Designing a minibinder against a glutaredoxin family protein

The target is a glutaredoxin family protein from Enterococcaceae, possibly a single domain of it. Its binding site spans helices and neighbouring loops, and mixes glycines and hydrophobic side chains with polar and charged ones.

Target sequence: MSKDSKVIVFSKAGCGQCFGAKMFLKQHNIPFEEIDIEASDENRKNFDQYGFDSLPVIVSPVIEPFSGFRPSNLQEIKEGMIS

Starting binder, 94 residues: GDEDEKEEIKRFIESLKDTEKAWEEDVDEMFKRYGVSKEDAEELKEFIKEVFGEKIPEVEEKVEKGELTKEEVEEIFSKVFPPIWDKIEKIIKS

The two are predicted to dock like this:
Amino acid sequence: MSKDSKVIVFSKAGCGQCFGAKMFLKQHNIPFEEIDIEASDENRKNFDQYGFDSLPVIVSPVIEPFSGFRPSNLQEIKEGMIS
Amino acid sequence: GDEDEKEEIKRFIESLKDTEKAWEEDVDEMFKRYGVSKEDAEELKEFIKEVFGEKIPEVEEKVEKGELTKEEVEEIFSKVFPPIWDKIEKIIKS
Repeated sequence: MSKDSKVIVFSKAGCGQCFGAKMFLKQHNIPFEEIDIEASDENRKNFDQYGFDSLPVIVSPVIEPFSGFRPSNLQEIKEGMIS
Repeated sequence: GDEDEKEEIKRFIESLKDTEKAWEEDVDEMFKRYGVSKEDAEELKEFIKEVFGEKIPEVEEKVEKGELTKEEVEEIFSKVFPPIWDKIEKIIKS
């Protein structure tokens, strides 16, 4: 049972994969919040708790958190969020 | 300055290049999950090869020559990805 209707994208400046993931979400009108891991120590700690070593990290109510600009995972989020 | 922006653009592009293998694996996963036809899978892989094998090197060359701003690079890639997404959606809905 999803609690949030929002996707969270952890990103930083210069991250092409982060850009790609955000464009997918924007193109499909999926609301999301962006957390820049370089903007504060708190944002970095938030990112670190997920245990991934690369960006983007994408958190959603649809599937488990994952890392990377990955079409199959993003498509699953779209299917679950747009229903 | 401009040299900092150029380096940021290079890192941006390197990040995109790193995802190519993951996308090829994603196409294989879509075969398993959605029963994608051989023809559709080959067309999708061709779009992926075009992006990573032709468009990205083309953009890299212009960035090295100082011919593109960060905004221009982002605009280019914002137009490159939608055809791929459209194809994936049609495949999944078939």

At the start, binder helix 1 runs from the target's Gly16 past Phe69 and Pro71 to Glu76, while helix 3 meets the target's Phe19, Phe24 and Lys78. Each step mutates the best design so far, called the template. All structures and binding outcomes here are computed, not measured.

Step 1. True or false: with S15D and L16R, the binder no longer binds as well as the template.

Prediction: True, it binds less well. In helix 1, Leu16 rests against the target's Gly16 and Phe69, whereas Arg16 only hydrogen-bonds to the Gly16 backbone. Binder Asp15 loses the serine's bonding to target Gln17. Charged side chains may suit this patch poorly, and the template stays.

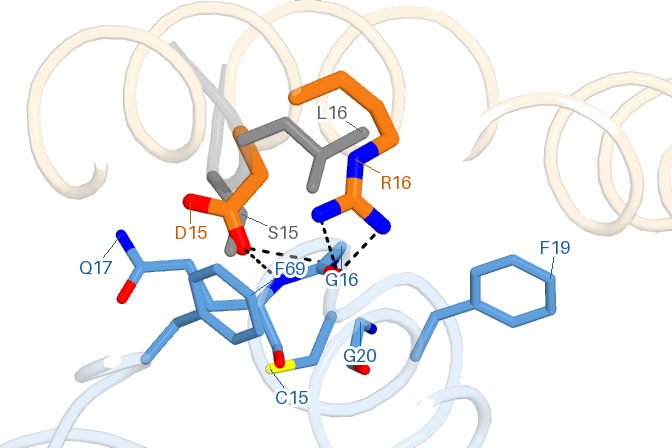
S15D and L16R near target Gly16, Gln17 and Phe69, with old side chains gray, new ones orange and target residues blue. In every panel, a dashed line is a polar contact in that particular model; the text counts only contacts that most of the models share.

Step 2. How would you characterise the impact of S78A and D86N on the bound state?

Prediction: It is essentially unaltered. In helix 3, Ala78 settles against target Met23, which the serine only grazes, and its backbone bonds to target Gln27. Binder position 86 makes no lasting contact either way. Neither mutation is kept.

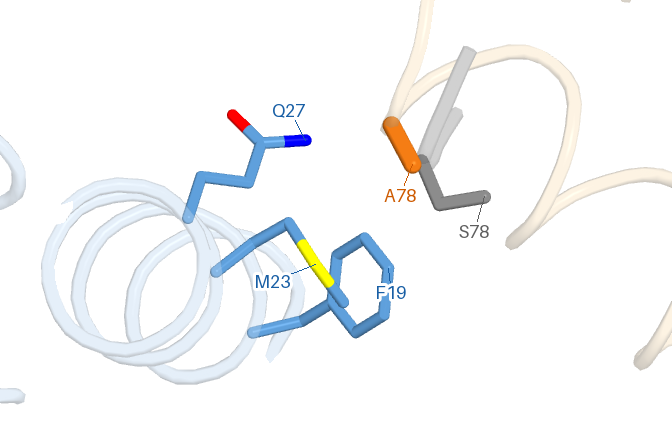
S78A beside target Phe19, Met23 and Gln27.

Step 3. After E74M and S78A, does the binder bind more or less avidly?

Prediction: Apparently neither, so the template stays. Binder Ala78 repeats its contacts from step 2, and Met74 lies against target Phe19 as the glutamate does. The glutamate's methylene groups may already supply enough nonpolar surface for that ring.

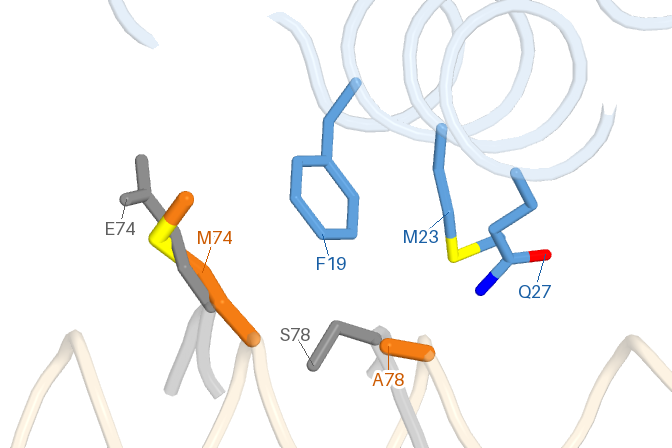
E74M and S78A with target Phe19, Met23 and Gln27.

Step 4. Would the variant with R11K and E71K bind better or worse than the template?

Prediction: About the same, and it is set aside. Binder position 11 only brushes target Gly14 with either side chain, and position 71 stays off the interface. The salt bridge from binder Asp26 to target Arg70 disappears at no evident cost, suggesting it is dispensable.

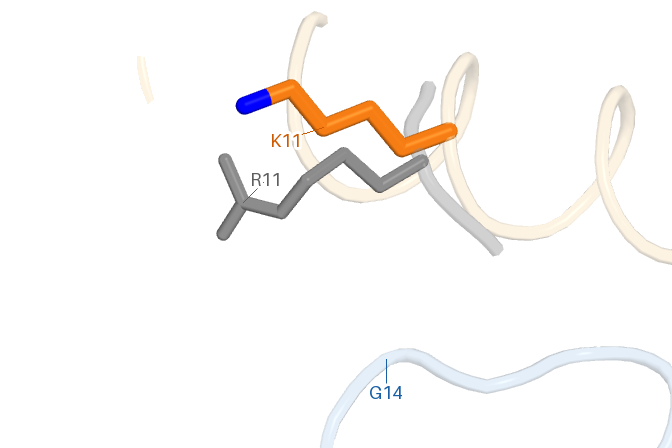
R11K next to target Gly14.

Step 5. True or false: with D18H and S78H, the binder no longer binds as well as the template.

Prediction: False; it binds about as well. Binder His78 reaches the target's Phe19 and Met23 and makes a backbone bond to its Gln27, while His18 gives up a glancing contact with target Gln17. Extra bulk at position 78 seems tolerated but unrewarded. The template stays.

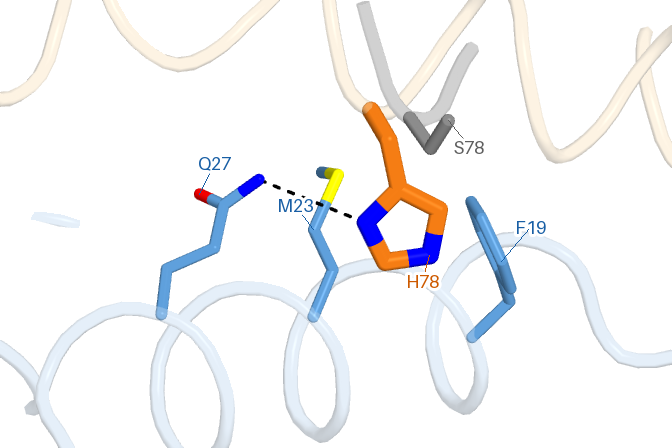
S78H among target Phe19, Met23 and Gln27.

Step 6. What impact do R33K and P82A have on the bound state?

Prediction: It is stabilised, and both mutations enter the template. Binder Lys33 preserves the salt bridge to target Glu76, while Ala82 loses the proline's contact with target Gln27. The pose shifts, bringing binder Glu8, Arg11 and Phe12 against the target's Phe19, Gly14 and Gly20, respectively. Removing a proline may relax helix 3, but neither mutation is tested alone.

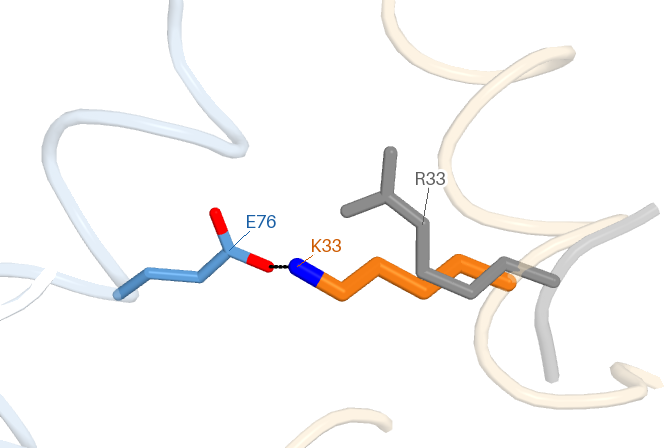
R33K and target Glu76, with the old binder laid onto the new pose.

Step 7. After D26E and E29S, does the binder bind more or less avidly?

Prediction: Far less avidly, it seems, and the pair is dropped. No reliable pose emerges for the variant. In the template's helix 1, Asp26 hydrogen-bonds to the backbone and side chain of target Ser72, and both Asp26 and Glu29 pair with target Arg70. A longer side chain at 26 may spoil that geometry, while serine at 29 removes a charge.

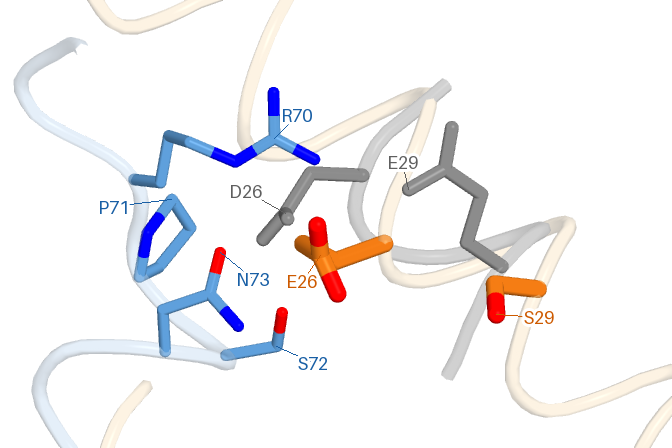
D26E and E29S by target Arg70, Pro71 and Ser72, with the variant laid onto the earlier pose.

Step 8. Would the variant with F77L and K93E bind better or worse than the template?

Prediction: Worse, so the template stays. In helix 3, Phe77 leans on target Met23, which the smaller leucine hardly reaches. Binder Lys93 forms a salt bridge with target Glu79 that glutamate cannot replace. The pose also shifts, and either loss could matter.

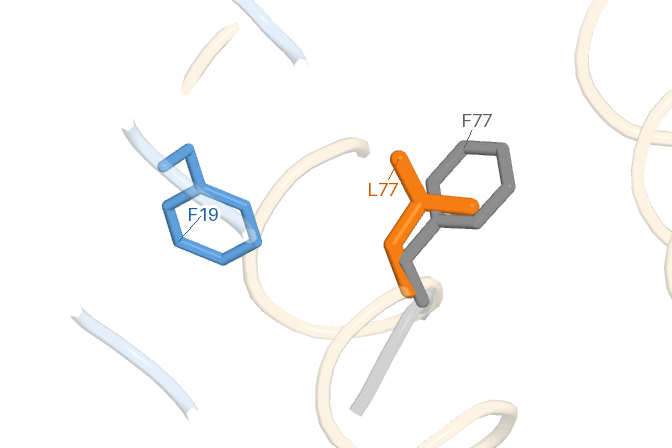
F77L near target Phe19, with the old binder laid onto the new pose.

Step 9. True or false: with V59S and K70Q, the binder no longer binds as well as the template.

Prediction: True, it binds less well and is not kept. Binder Lys70 lies along target Phe19, which the shorter glutamine only skims. Val59, in binder helix 2, has no steady target contact, so any effect of serine there probably acts through the binder's fold.

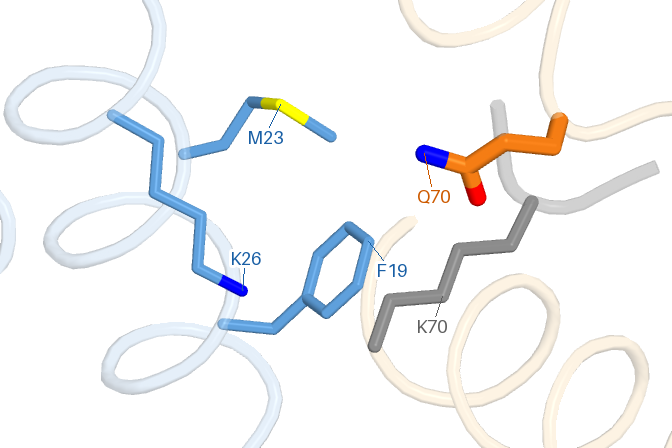
K70Q with target Phe19, Met23 and Lys26.

Step 10. How would you characterise the impact of D18Q and W23F on the bound state?

Prediction: It is stabilised, and this variant becomes the template. In helix 1, Phe23 still covers the target's Phe69 and Pro71, though it lacks the tryptophan's hydrogen bond to the Phe69 backbone. Binder Gln18 just grazes target Gln17. The pose shifts, placing binder Phe12 against the target's Gly14 and Cys15. A smaller ring may seat the helix better, but the effects of the two mutations cannot be separated.

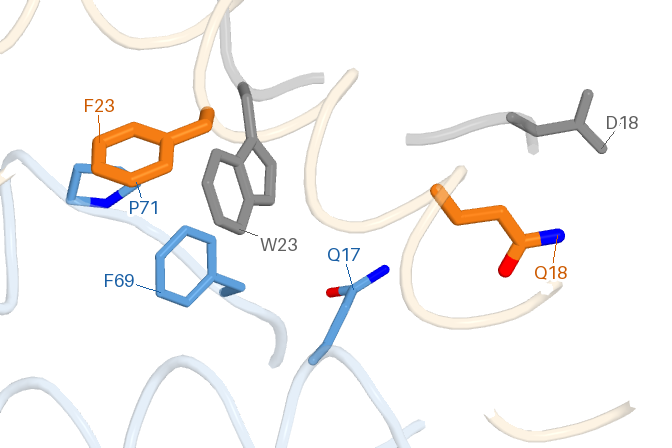
W23F and D18Q near target Gln17, Phe69 and Pro71, with the old binder laid onto the new pose.

Step 11. After E25A and M30L, does the binder bind more or less avidly?

Prediction: More avidly, it seems, and both are carried forward. The contacts do not explain the gain: binder Leu30 meets the target's Pro71, Ser72 and Gln75 just as methionine does, and position 25 stays clear of the target. Alanine's preference for helices or leucine's lower flexibility might help.

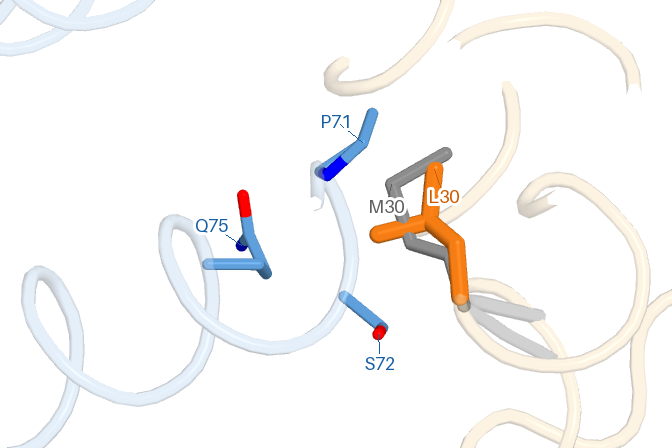
M30L against target Pro71, Ser72 and Gln75.

Step 12. Would the variant with Y34Q and S78A bind better or worse than the template?

Prediction: Worse, and it is dropped. Tyr34, in binder helix 1, lies across the target's Gln75 and Glu79 and hydrogen-bonds to the latter. Glutamine keeps only the bond, and binder Lys33 loses its bridge to Glu79. Binder Ala78 also eases away from target Met23. Since earlier variants with S78A change little, the missing ring is the likelier cause.

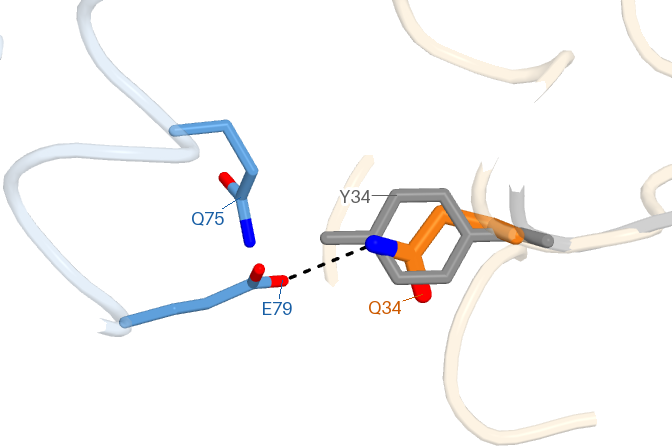
Y34Q beside target Gln75 and Glu79.

Step 13. True or false: with F81I and W85Q, the binder no longer binds as well as the template.

Prediction: True, it binds far less well. In helix 3, Phe81 covers the target's Phe19, Gly20 and Met23, and Trp85 covers its Phe24, His28 and Pro71. Ile81 misses Gly20, while Gln85 trades His28 and Pro71 for target Gln27. This largely hydrophobic surface appears to favor broad rings, and the template keeps them.

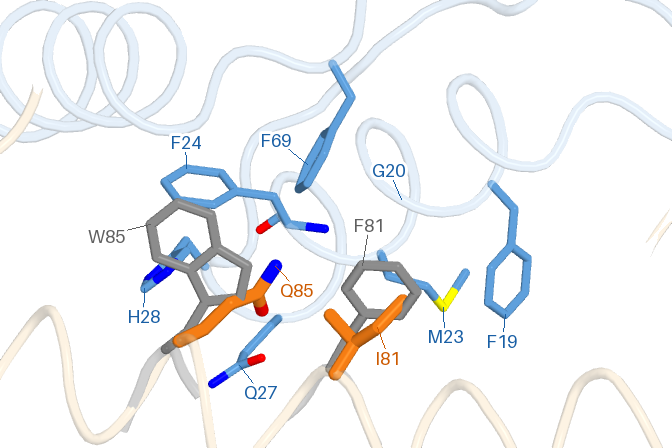
F81I and W85Q with target Phe19, Gly20, Met23, Phe24, Gln27 and His28.

Step 14. What impact do E74M and F77L have on the bound state?

Prediction: It is strongly destabilised, and neither is kept. The variant has no dependable pose to inspect. In the template, Glu74 rests on target Phe19 and Phe77 only brushes it, contacts that hardly explain so large a drop. F77L also features in the weaker design of step 8, whereas E74M is tolerated in step 3, which tentatively points to the leucine.

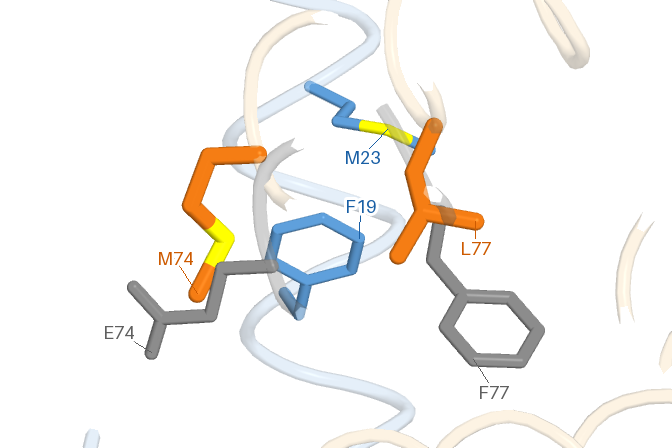
E74M and F77L near target Phe19 and Met23.

Step 15. After Y34Q and L44M, does the binder bind more or less avidly?

Prediction: Less avidly, it seems, so the template stays. Binder position 44, in helix 2, is off the interface with either residue. Gln34 again bonds to target Glu79 without the tyrosine's packing, and binder Lys33 again loses its bridge to Glu79. The repetition strengthens the case for the ring.

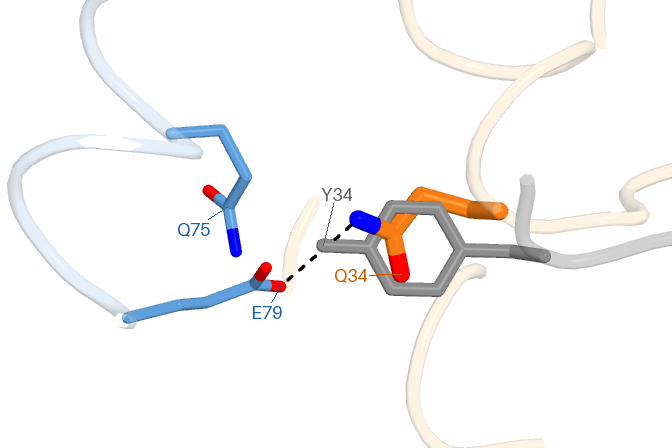
Y34Q with target Gln75 and Glu79.

Step 16. Would the variant with A22F and A82N bind better or worse than the template?

Prediction: Far worse, and it is discarded. Binder Phe22 gains contact with the target's Gln17 and Phe69, but binder Ser15 and Thr19 lose their bonds to the backbone of target Gly16. Asn82 loses the alanine's backbone bond to target Gln27, and binder Glu89 comes near the like-charged target Glu79. Larger residues at these positions may lever the helices out of place.

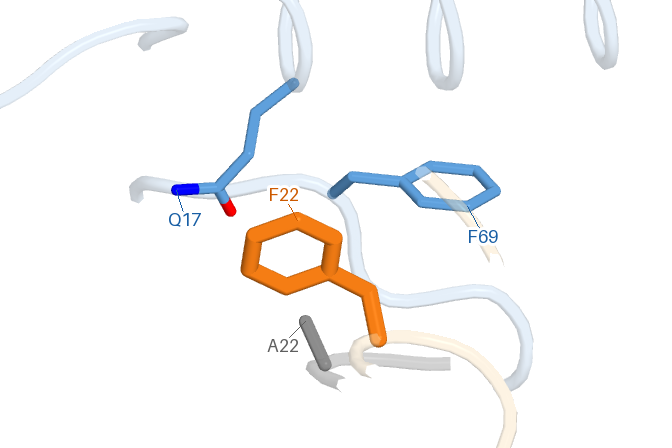
A22F beside target Gln17 and Phe69.

Step 17. True or false: with K33R and Y34Q, the binder no longer binds as well as the template.

Prediction: True, it binds less well, and the template stays. Binder Arg33 keeps the bridge to target Glu76 and reaches the target's Ser72 and Asn73, but no longer pairs with its Glu79. Binder Gln34 scarcely meets Glu79 either. Losing the tyrosine may account for the result, leaving arginine's own effect unclear.

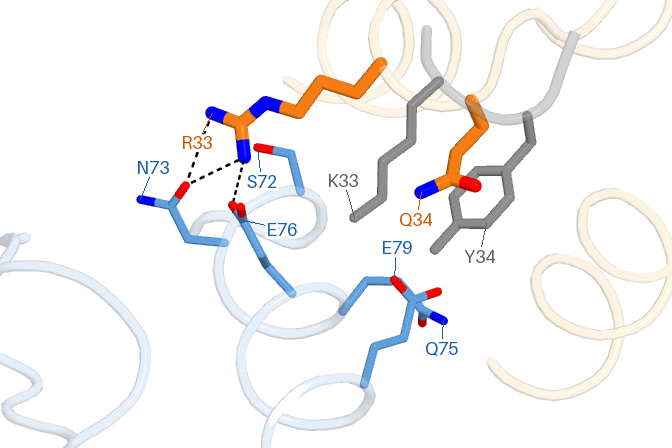
K33R and Y34Q near target Ser72, Asn73, Gln75, Glu76 and Glu79.

Step 18. How would you characterise the impact of F12H and L16A on the bound state?

Prediction: It is greatly destabilised, and the pair is rejected. Binder Phe12 spreads over the target's Gly14, Cys15, Gly16 and Phe19, whereas histidine retains only Phe19. Binder Ala16 falls short of target Gly16, which leucine reaches. Glycines leave the backbone exposed, and large nonpolar side chains probably cover it better.

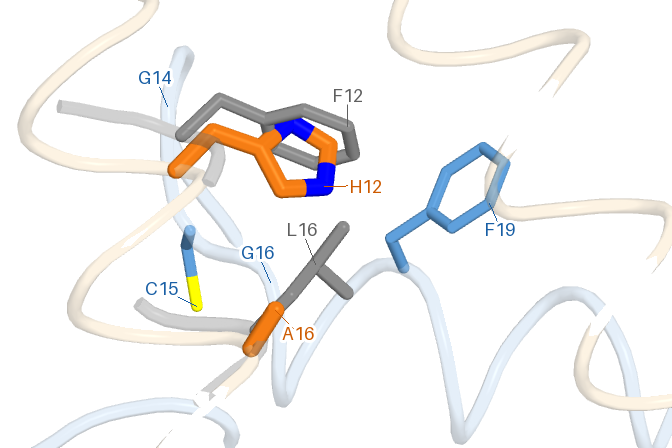
F12H and L16A by target Gly14, Cys15, Gly16 and Phe19.

Step 19. After A22T and F81L, does the binder bind more or less avidly?

Prediction: Much less avidly, it seems, and neither is kept. Binder Leu81 leaves the target's Phe19, Gly20 and Met23 for its Phe69. Thr22 makes no lasting contact, and binder Thr19 loses its bonds to the target backbone. The result echoes steps 13 and 16, so either the lost ring or the added bulk at position 22 could be responsible.

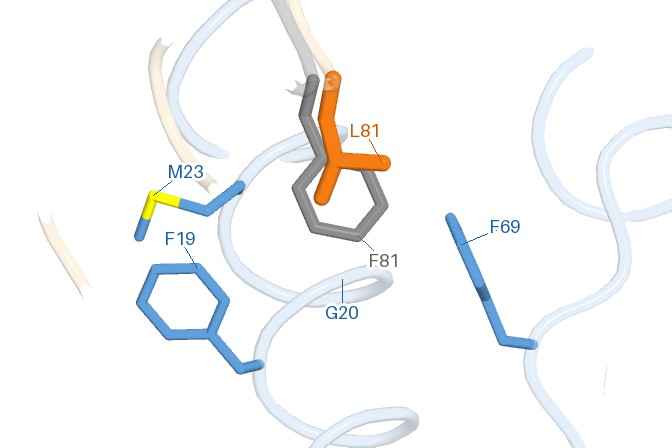
F81L among target Phe19, Gly20, Met23 and Phe69.

The best design overall comes from step 11 and carries D18Q, W23F, E25A, M30L, R33K and P82A. It is predicted to bind far better than the starting binder, with a confidently modelled interface.

Final sequence: GDEDEKEEIKRFIESLKQTEKAFEADVDELFKKYGVSKEDAEELKEFIKEVFGEKIPEVEEKVEKGELTKEEVEEIFSKVFAPIWDKIEKIIKS

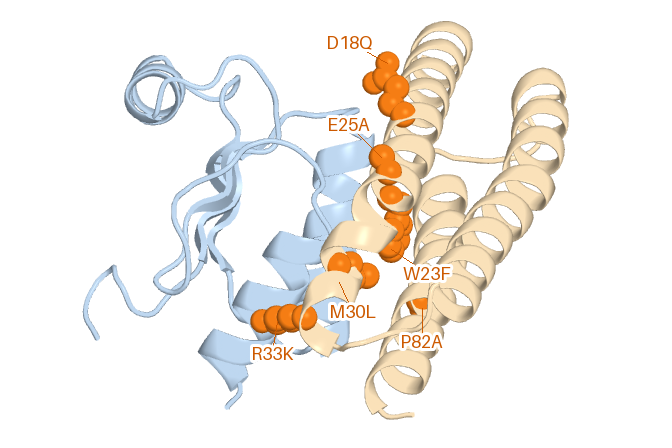
The whole final complex, with the target pale blue, the binder pale orange and side chains that differ from the start as orange spheres.

The predictions favor a binder that presents large hydrophobic side chains from helices 1 and 3. Binder Phe12 and Leu16 cover the target around Gly16, Phe81 sits over its Phe19, Gly20 and Met23, and Trp85 meets its Phe24 and His28. Around target Pro71, the favored design has phenylalanine at binder position 23 and leucine at 30.

Polar contacts complete the modelled interface. Binder Ser15 and Thr19 offer small hydroxyl side chains to the target backbone, and the short Asp26 bonds to target Ser72. Binder Lys33 pairs with the target's Glu76 and Glu79, Tyr34 adds a ring and a hydrogen bond alongside, and Glu89 pairs with target Lys78.

Because the mutations come in pairs, preferences at single positions remain inferences. The predictions favor keeping alanine at binder positions 22 and 82, and avoiding charges at 15 and 16, changes to the acidic pair at 26 and 29, and replacement of the aromatic residues at 12, 34, 77, 81 and 85.